A phenylalanine on a helix, with tyrosines close by, marks this site on the target, a polymerase nucleotidyl transferase domain-containing protein from Bacteroidota. The binder is a 125-residue nanobody, numbered sequentially rather than by an antibody scheme. All structures and binding effects here are computed, not measured, and may be mistaken.

Target sequence: MESLISNHLPEIKNLFKKYDVKEAYLFGSAARNDLKEDSDIDFLINFSNKSDFESYGNNYFDLLYALQDLLKRNVDLLAEETLSNPYLIESINQSKIQLI

Starting nanobody, the initial running best: QLQLQESGPGLVKPSETLSLTCTVSGGSINNYFVAWGWIRQPPGKGLEWIGHILVGERTHYNPSLENRVTISVDTSKNQFSLKLSSVTAADTAVYYCAREEFGTRGGSRLGFDYRGQGTLVTVSS

Here is the predicted structure of the unmutated complex.
């Protein structure tokens, strides 16, 4: 796990709690200690409540932009329920690190 | 099938308000799992994100522009709009409307799944 992530881990966890994230994982280059200057930070998330569509959409985008502001980098924020590509799922599973 | 089309004046005088409309066809703007956004490309420069609006009217704006930008949505017309006040020559650009995906990719690399063809707006006396 890159030091950029570990140094900000308390604040990242607080954002996940603020926006009702049930489970969250770091994956990709930041999880493998292979982060380059222009690499995105990749998170896989599972929200606690998806039945209120307006809150769910608001929480997703608020969290995305809050993480980008905190980390000063582009963030890929994947919702677990949207995954269908088995090659992407396998790649994520090989590198993922649970954060909450 | 979903299509986005920009419309509005191609020429705006300095200090006036730039106003553009995006018409969405082939699908409904009333979708809680996307954001409706505006981006621009000044001559010879890269793409710059302006901001977006969610159907519940929540907005996020580029901090460098936020005091001059208003984005609104009209679900009855299947449209959303941009107003950029107090324009100068620096606001001359090609303006695009776009849709941001929920859940599979953030807006982090201007990864819009649908984008209009763009419209040139020139700020000139």
């Amino acid at each position: 796990m890159e030091s950029l992530i570990s140094n900000h881990l308390p604040e990242i966890k607080n954002l996940f709690k603020k926006y009702d994230v049930k489970e969250a994982y770091l994956f990709g280059s930041a999880a493998r200690n292979d982060l380059k200057e222009d690499s995105d930070i990749d998170f896989l998330i599972n929200f606690s409540n998806k039945s209120d569509f307006e809150s769910y959409g608001n929480n997703y985008f608020d969290l995305l932009y809050a993480l980008q502001d905190l980390l000063k980098r582009n963030v890929d924020l994947l919702a677990e329920e949207t995954l269908s590509n088995p090659y992407l799922i396998e790649s994520i599973n090989q590198s993922k690190i649970q954060l909450i | 099938q979903l299509q986005l089309q920009e419309s509005g004046p191609g020429l705006v005088k300095p200090s006036e308000t730039l106003s553009l409309t995006c018409t969405v066809s082939g699908g409904s703007i009333n979708n809680y799992f996307v954001a409706w956004g505006w981006i621009r490309q000044p001559p010879g420069k890269g793409l710059e994100w302006i901001g977006h609006i969610l159907v519940g009217e929540r907005t996020h704006y580029n901090p460098s522009l936020e005091n001059r930008v208003t984005i609104s949505v009209d679900t009855s017309k299947n449209q959303f709009s941009l107003k950029l006040s107090s324009v100068t020559a620096a606001d001359t650009a090609v303006y695009y409307c776009a849709r941001e995906e929920f859940g599979t990719r953030g807006g982090s690399r201007l990864g819009f799944d649908y984008r209009g063809q763009g419209t040139l707006v020139t700020v000139s006396s």

## Arginine at 100

Q: Does Glu100Arg, in CDR3, favour or disfavour binding?

A: It is predicted to do neither, so the start remains the running best. The start has no reliably modelled position on the target, and the mutant's Arg100 only grazes target Tyr60, Phe61, Leu64 and Tyr65.

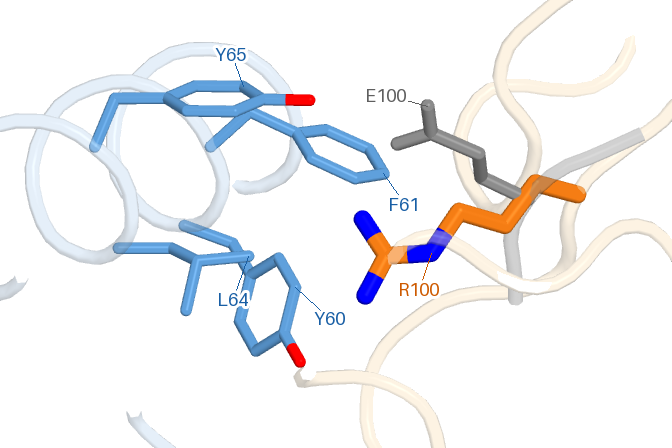
Glu100Arg, with the old side chain gray, the new one orange, and target Tyr60, Phe61, Leu64 and Tyr65 blue. Here and below, any dashes link polar atoms that lie close in one sampled model; some don't hold up in repeat predictions, and the text doesn't count them.

## Lysine at 52

Q: How does the CDR2 mutant His52Lys compare with the running best?

A: Its predicted affinity falls short. A ring gives way to a flexible, positively charged chain, but neither design is placed firmly enough to explain the loss.

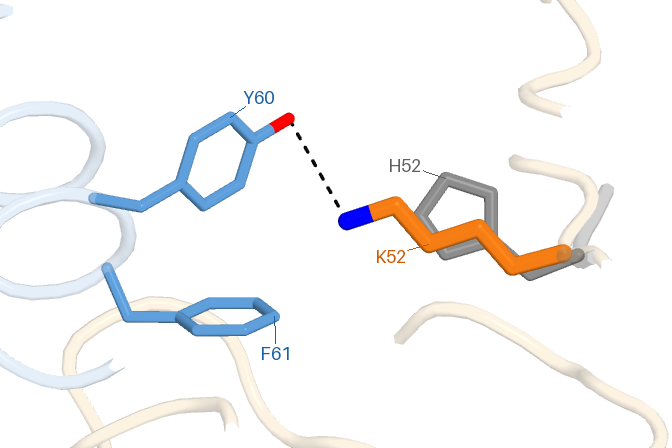
His52Lys near target Tyr60 and Phe61, with the old binder overlaid on the new pose.

## Leucine at 35

Q: What does Ala35Leu, in CDR1, do to complex formation?

A: Complex formation is predicted to be disfavoured. Leucine adds bulk, though there are no dependable contacts to interpret before or after.

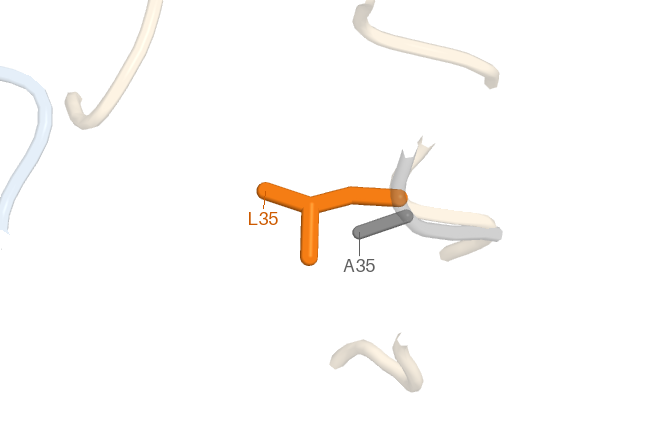
Ala35Leu, with the old binder overlaid on the new pose and no target residue near enough to draw.

## Tryptophan at 105

Q: What is the binding outcome of Arg105Trp, in CDR3?

A: Impaired binding is predicted. A charged hydrogen-bond donor becomes a large aromatic group, but with both placements uncertain, the cause stays open.

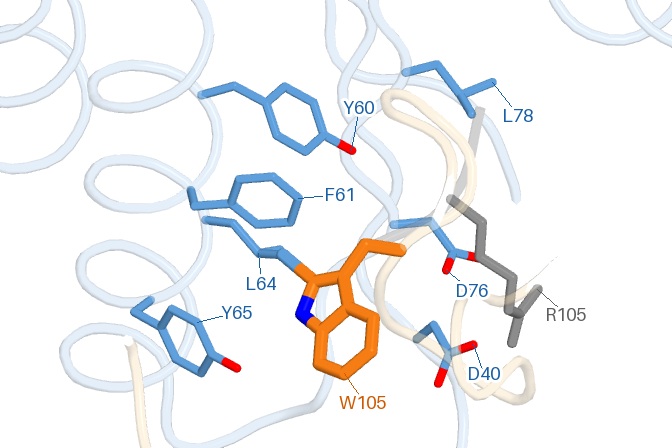
Arg105Trp with target Asp40, Tyr60, Phe61, Leu64, Tyr65, Asp76 and Leu78.

## Methionine at 35

Q: Does the nanobody bind better with Ala35Met?

A: No, it is predicted to bind worse, again without trustworthy contacts. Since flexible methionine and branched leucine both lose to alanine, this CDR1 position may have little room.

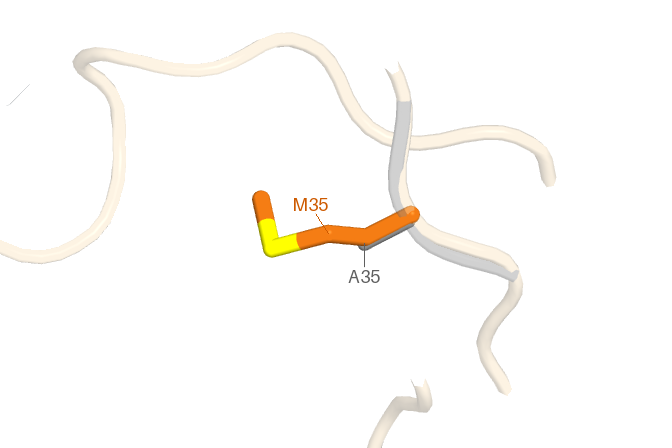
Ala35Met, with the old binder superimposed on the new pose and no target residue within drawing range.

## Valine at 54

Q: Does Leu54Val, in CDR2, favour or disfavour binding?

A: It disfavours predicted binding, and the start is kept. Valine is also hydrophobic but has less reach; the modelled complexes are too uncertain to say whether that matters.

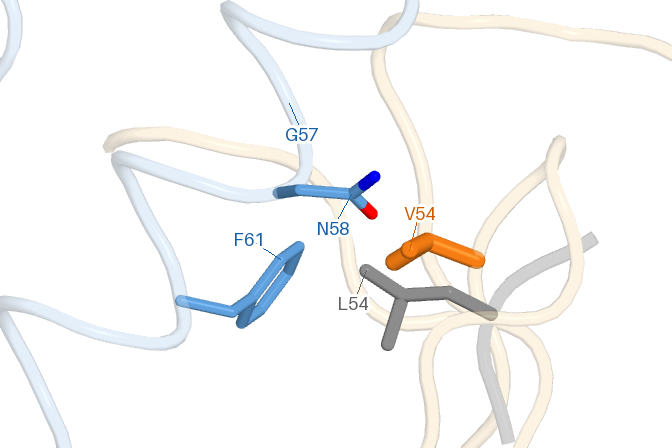
Leu54Val beside target Gly57, Asn58 and Phe61.

## Serine at 56

Q: How does the CDR2 mutant Gly56Ser compare with the running best?

A: It far outperforms the start in predicted affinity and becomes the running best. The previously uncertain complex now has a defined arrangement, with Ser56 resting against target Glu54 and hydrogen-bonding to target Asn58. That bond, perhaps with a less flexible backbone, may anchor the loop.

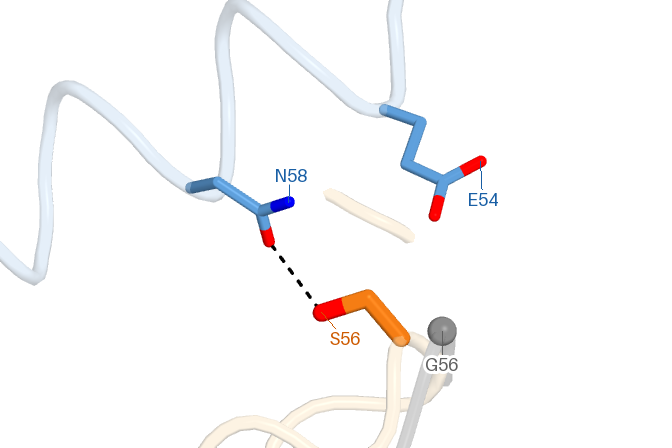
Gly56Ser beside target Glu54 and Asn58.

## Tyrosine at 103

Q: How does Gly103Tyr, in CDR3, affect complex formation?

A: It is predicted to be disfavoured, so glycine stays. The Gly103 backbone hydrogen-bonds to target Tyr60 and Thr82, whereas tyrosine holds no consistent contact. Binder Phe102 and Gly107 gain backbone bonds to target Tyr60 and Asp76 respectively, but binder Arg58 stops packing against target Asp62. The ring probably cannot fit where the backbone approaches so closely.

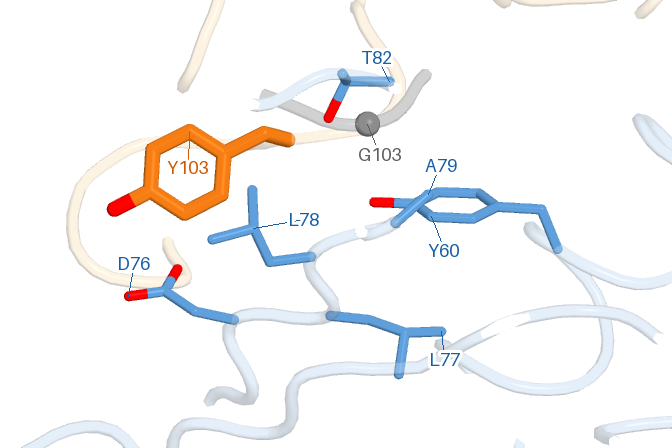
Gly103Tyr with target Tyr60, Asp76, Leu77, Leu78, Ala79 and Thr82.

## Alanine at 102

Q: What binding outcome follows from Phe102Ala, in CDR3?

A: Improved binding is predicted, and the substitution joins Gly56Ser in the running best. Phenylalanine lies against target Tyr56, Tyr60, Phe61 and Ala79, while alanine keeps only Tyr60 and Phe61. A methyl group may sit more comfortably among these rings, even though it touches less.

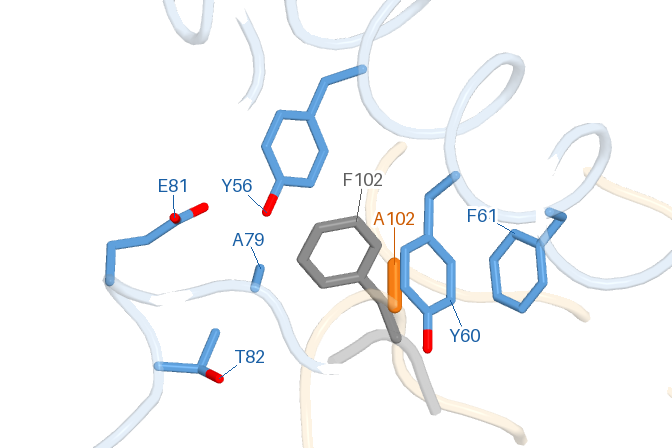
Phe102Ala among target Tyr56, Tyr60, Phe61, Ala79, Glu81 and Thr82.

## Tyrosine at 56

Q: Does the nanobody bind better with Ser56Tyr, in CDR2?

A: No, predicted binding is far worse, and serine stays. Tyrosine still meets target Glu54 but loses the hydrogen bond to target Asn58. Elsewhere, binder Tyr32 and Leu54 gain contact with target Gly57, binder Arg58 loses its packing against target Asp62, and a backbone bond to target Tyr60 passes from binder Gly103 to Arg105. The position seems to need a short hydrogen-bonding side chain.

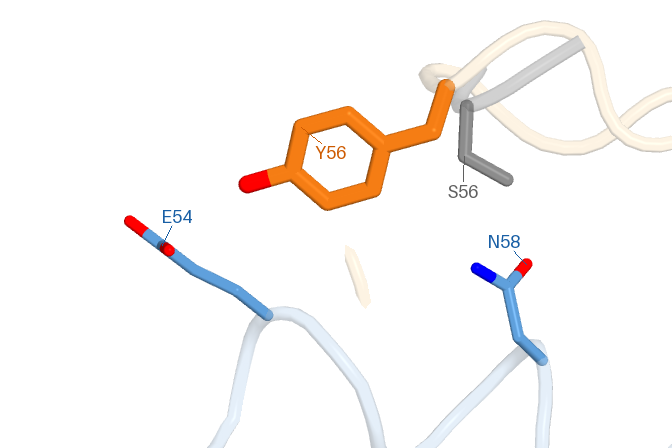
Ser56Tyr beside target Glu54 and Asn58.

## Glutamate at 60

Q: Does His60Glu, in CDR2, favour or disfavour binding?

A: It is predicted to disfavour binding strongly and is dropped. Binder His60 nestles against target Phe61, Asp62 and Tyr65 and hydrogen-bonds to Asp62; the mutant cannot be placed reliably. Glutamate probably both forfeits the ring's packing and repels the aspartate.

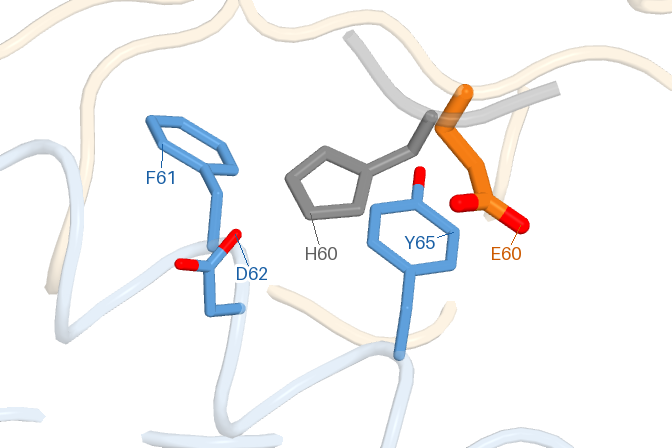
His60Glu with target Phe61, Asp62 and Tyr65.

## Arginine at 100, revisited

Q: How does Glu100Arg compare with the present running best?

A: It matches it closely in predicted affinity, so glutamate stays. Both side chains touch target Phe61. Arginine adds a hydrogen bond to target Tyr60, and binder Leu54 reaches target Gly57, without evident benefit. The sign of the charge seems to matter little here.

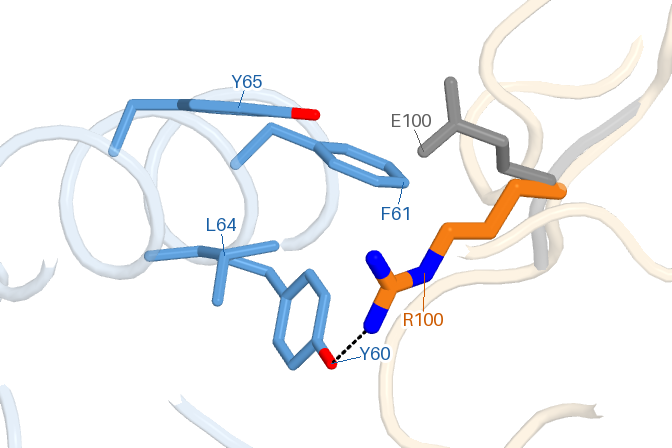
Glu100Arg with target Tyr60, Phe61, Leu64 and Tyr65.

## Leucine at 35, revisited

Q: What does Ala35Leu do to complex formation in this background?

A: Complex formation is predicted to be heavily disfavoured, and alanine stays. Ala35 sits directly against target Phe61, while leucine leaves the docking uncertain. This fits the earlier suggestion of a space too tight for larger side chains.

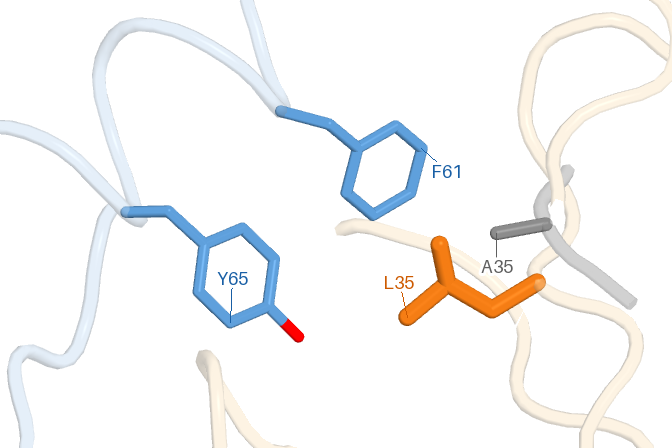
Ala35Leu near target Phe61 and Tyr65.

## Serine at 107

Q: What is the binding outcome of Gly107Ser, in CDR3?

A: Essentially unchanged binding is predicted, and glycine is retained. Its backbone bonds to target Asp76, whereas serine makes no lasting contact, and binder Gly103 also loses its bond to target Tyr60. These bonds may contribute little overall.

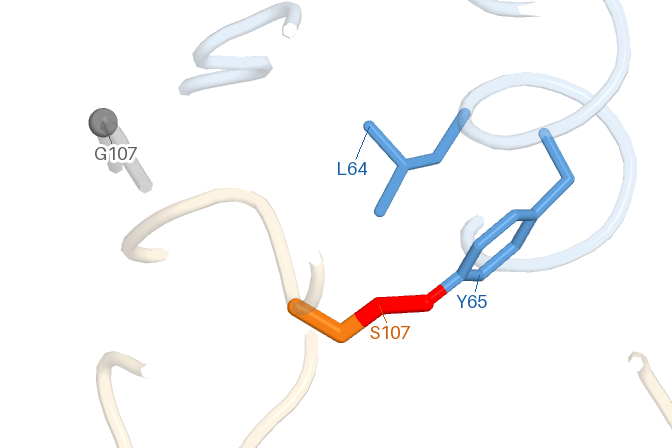
Gly107Ser with target Leu64 and Tyr65, the old binder overlaid on the new pose.

## Leucine at 33

Q: Does the nanobody bind better with Phe33Leu, in CDR1?

A: Yes, it is predicted to, and this mutant becomes the running best. Either side chain rests against target Phe53 and Tyr56. Binder Leu54 gains packing against target Gly57, while binder Gly103 loses its bond to target Tyr60. The smaller residue may let the nanobody seat better, though the contacts do not settle this.

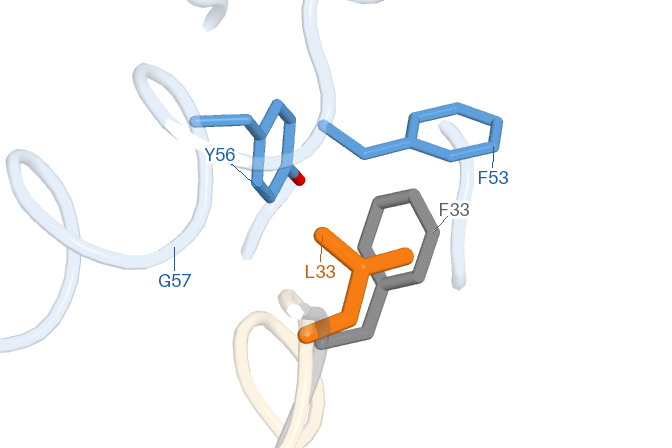
Phe33Leu beside target Phe53, Tyr56 and Gly57.

## Leucine at 106

Q: Does Gly106Leu, in CDR3, favour or disfavour binding?

A: It favours predicted binding and is carried forward. Glycine only brushes target Asp76, whereas leucine lies against Asp76, Leu78 and Leu88. Neighbouring binder Arg105 gains hydrogen bonds to target Tyr60, Tyr65 and Leu77. Covering the target's leucines probably buries hydrophobic surface and steadies the loop.

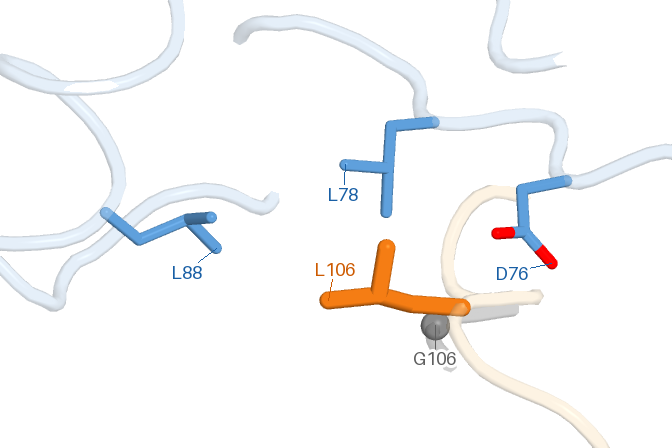
Gly106Leu with target Asp76, Leu78 and Leu88.

## Proline at 102

Q: How does the CDR3 mutant Ala102Pro compare with the running best?

A: Its predicted affinity falls far short, so alanine stays. Proline keeps contact with target Tyr60 and Phe61 but loses Tyr56. Binder Gly103 trades its bonds to target Ala79 and Thr82 for bonding to Tyr60, and binder Leu54 shifts from target Gly57 to Asn58. Proline's rigid ring probably bends the loop away from the target strand.

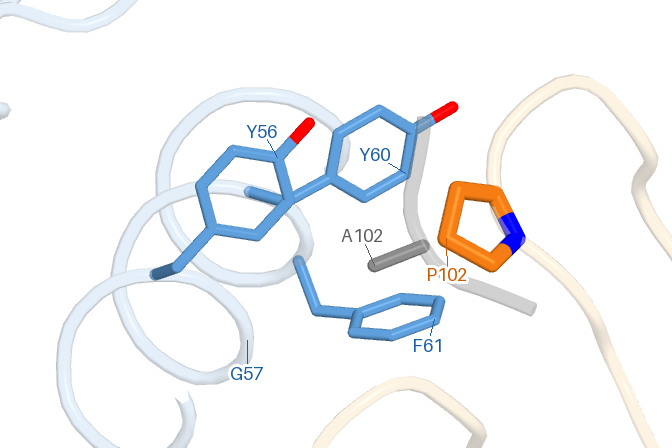
Ala102Pro among target Tyr56, Gly57, Tyr60 and Phe61.

## What the target asks of a binder

The best design overall is Phe33Leu/Gly56Ser/Phe102Ala/Gly106Leu, with a confidently modelled interface and far better predicted binding than the start.

Its sequence: QLQLQESGPGLVKPSETLSLTCTVSGGSINNYLVAWGWIRQPPGKGLEWIGHILVSERTHYNPSLENRVTISVDTSKNQFSLKLSSVTAADTAVYYCAREEAGTRLGSRLGFDYRGQGTLVTVSS

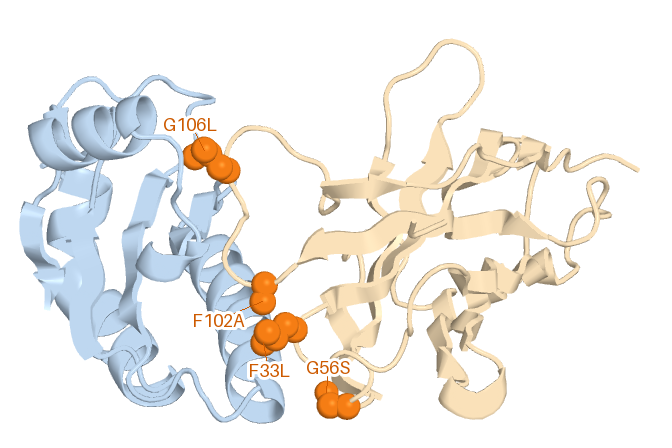
The whole final complex, with the target pale blue, the binder pale orange and side chains that differ from the start as orange spheres.

The predictions favour a binder that surrounds target Phe61, here with Ala35, His52, Leu54, His60, Glu100 and Ala102. Alanine is preferred at binder positions 35 and 102, while 100 accepts either glutamate or arginine. Nearby, leucine at binder 33 suits target Phe53 and Tyr56, and framework Trp49 covers target Tyr65.

For the polar helical residues, they favour matched partners: a small hydroxyl side chain at binder 56 for target Asn58, and binder His60 for target Asp62, which also forms a salt bridge with binder Arg58. Along the target strand, they favour keeping binder Gly103 and Arg105, whose backbones pair with target Ala79 and Leu77 respectively, and placing a hydrophobic residue at 106 against target Leu78 and Leu88.

The largest predicted penalties come from bulk at binder 35 or 56, a negative charge at 60 and proline at 102. Aromatic rings at 102, 103 and 105 also fare worse, as do lysine at 52 and valine at 54, though the evidence at 52, 54 and 105 comes only from uncertain complexes.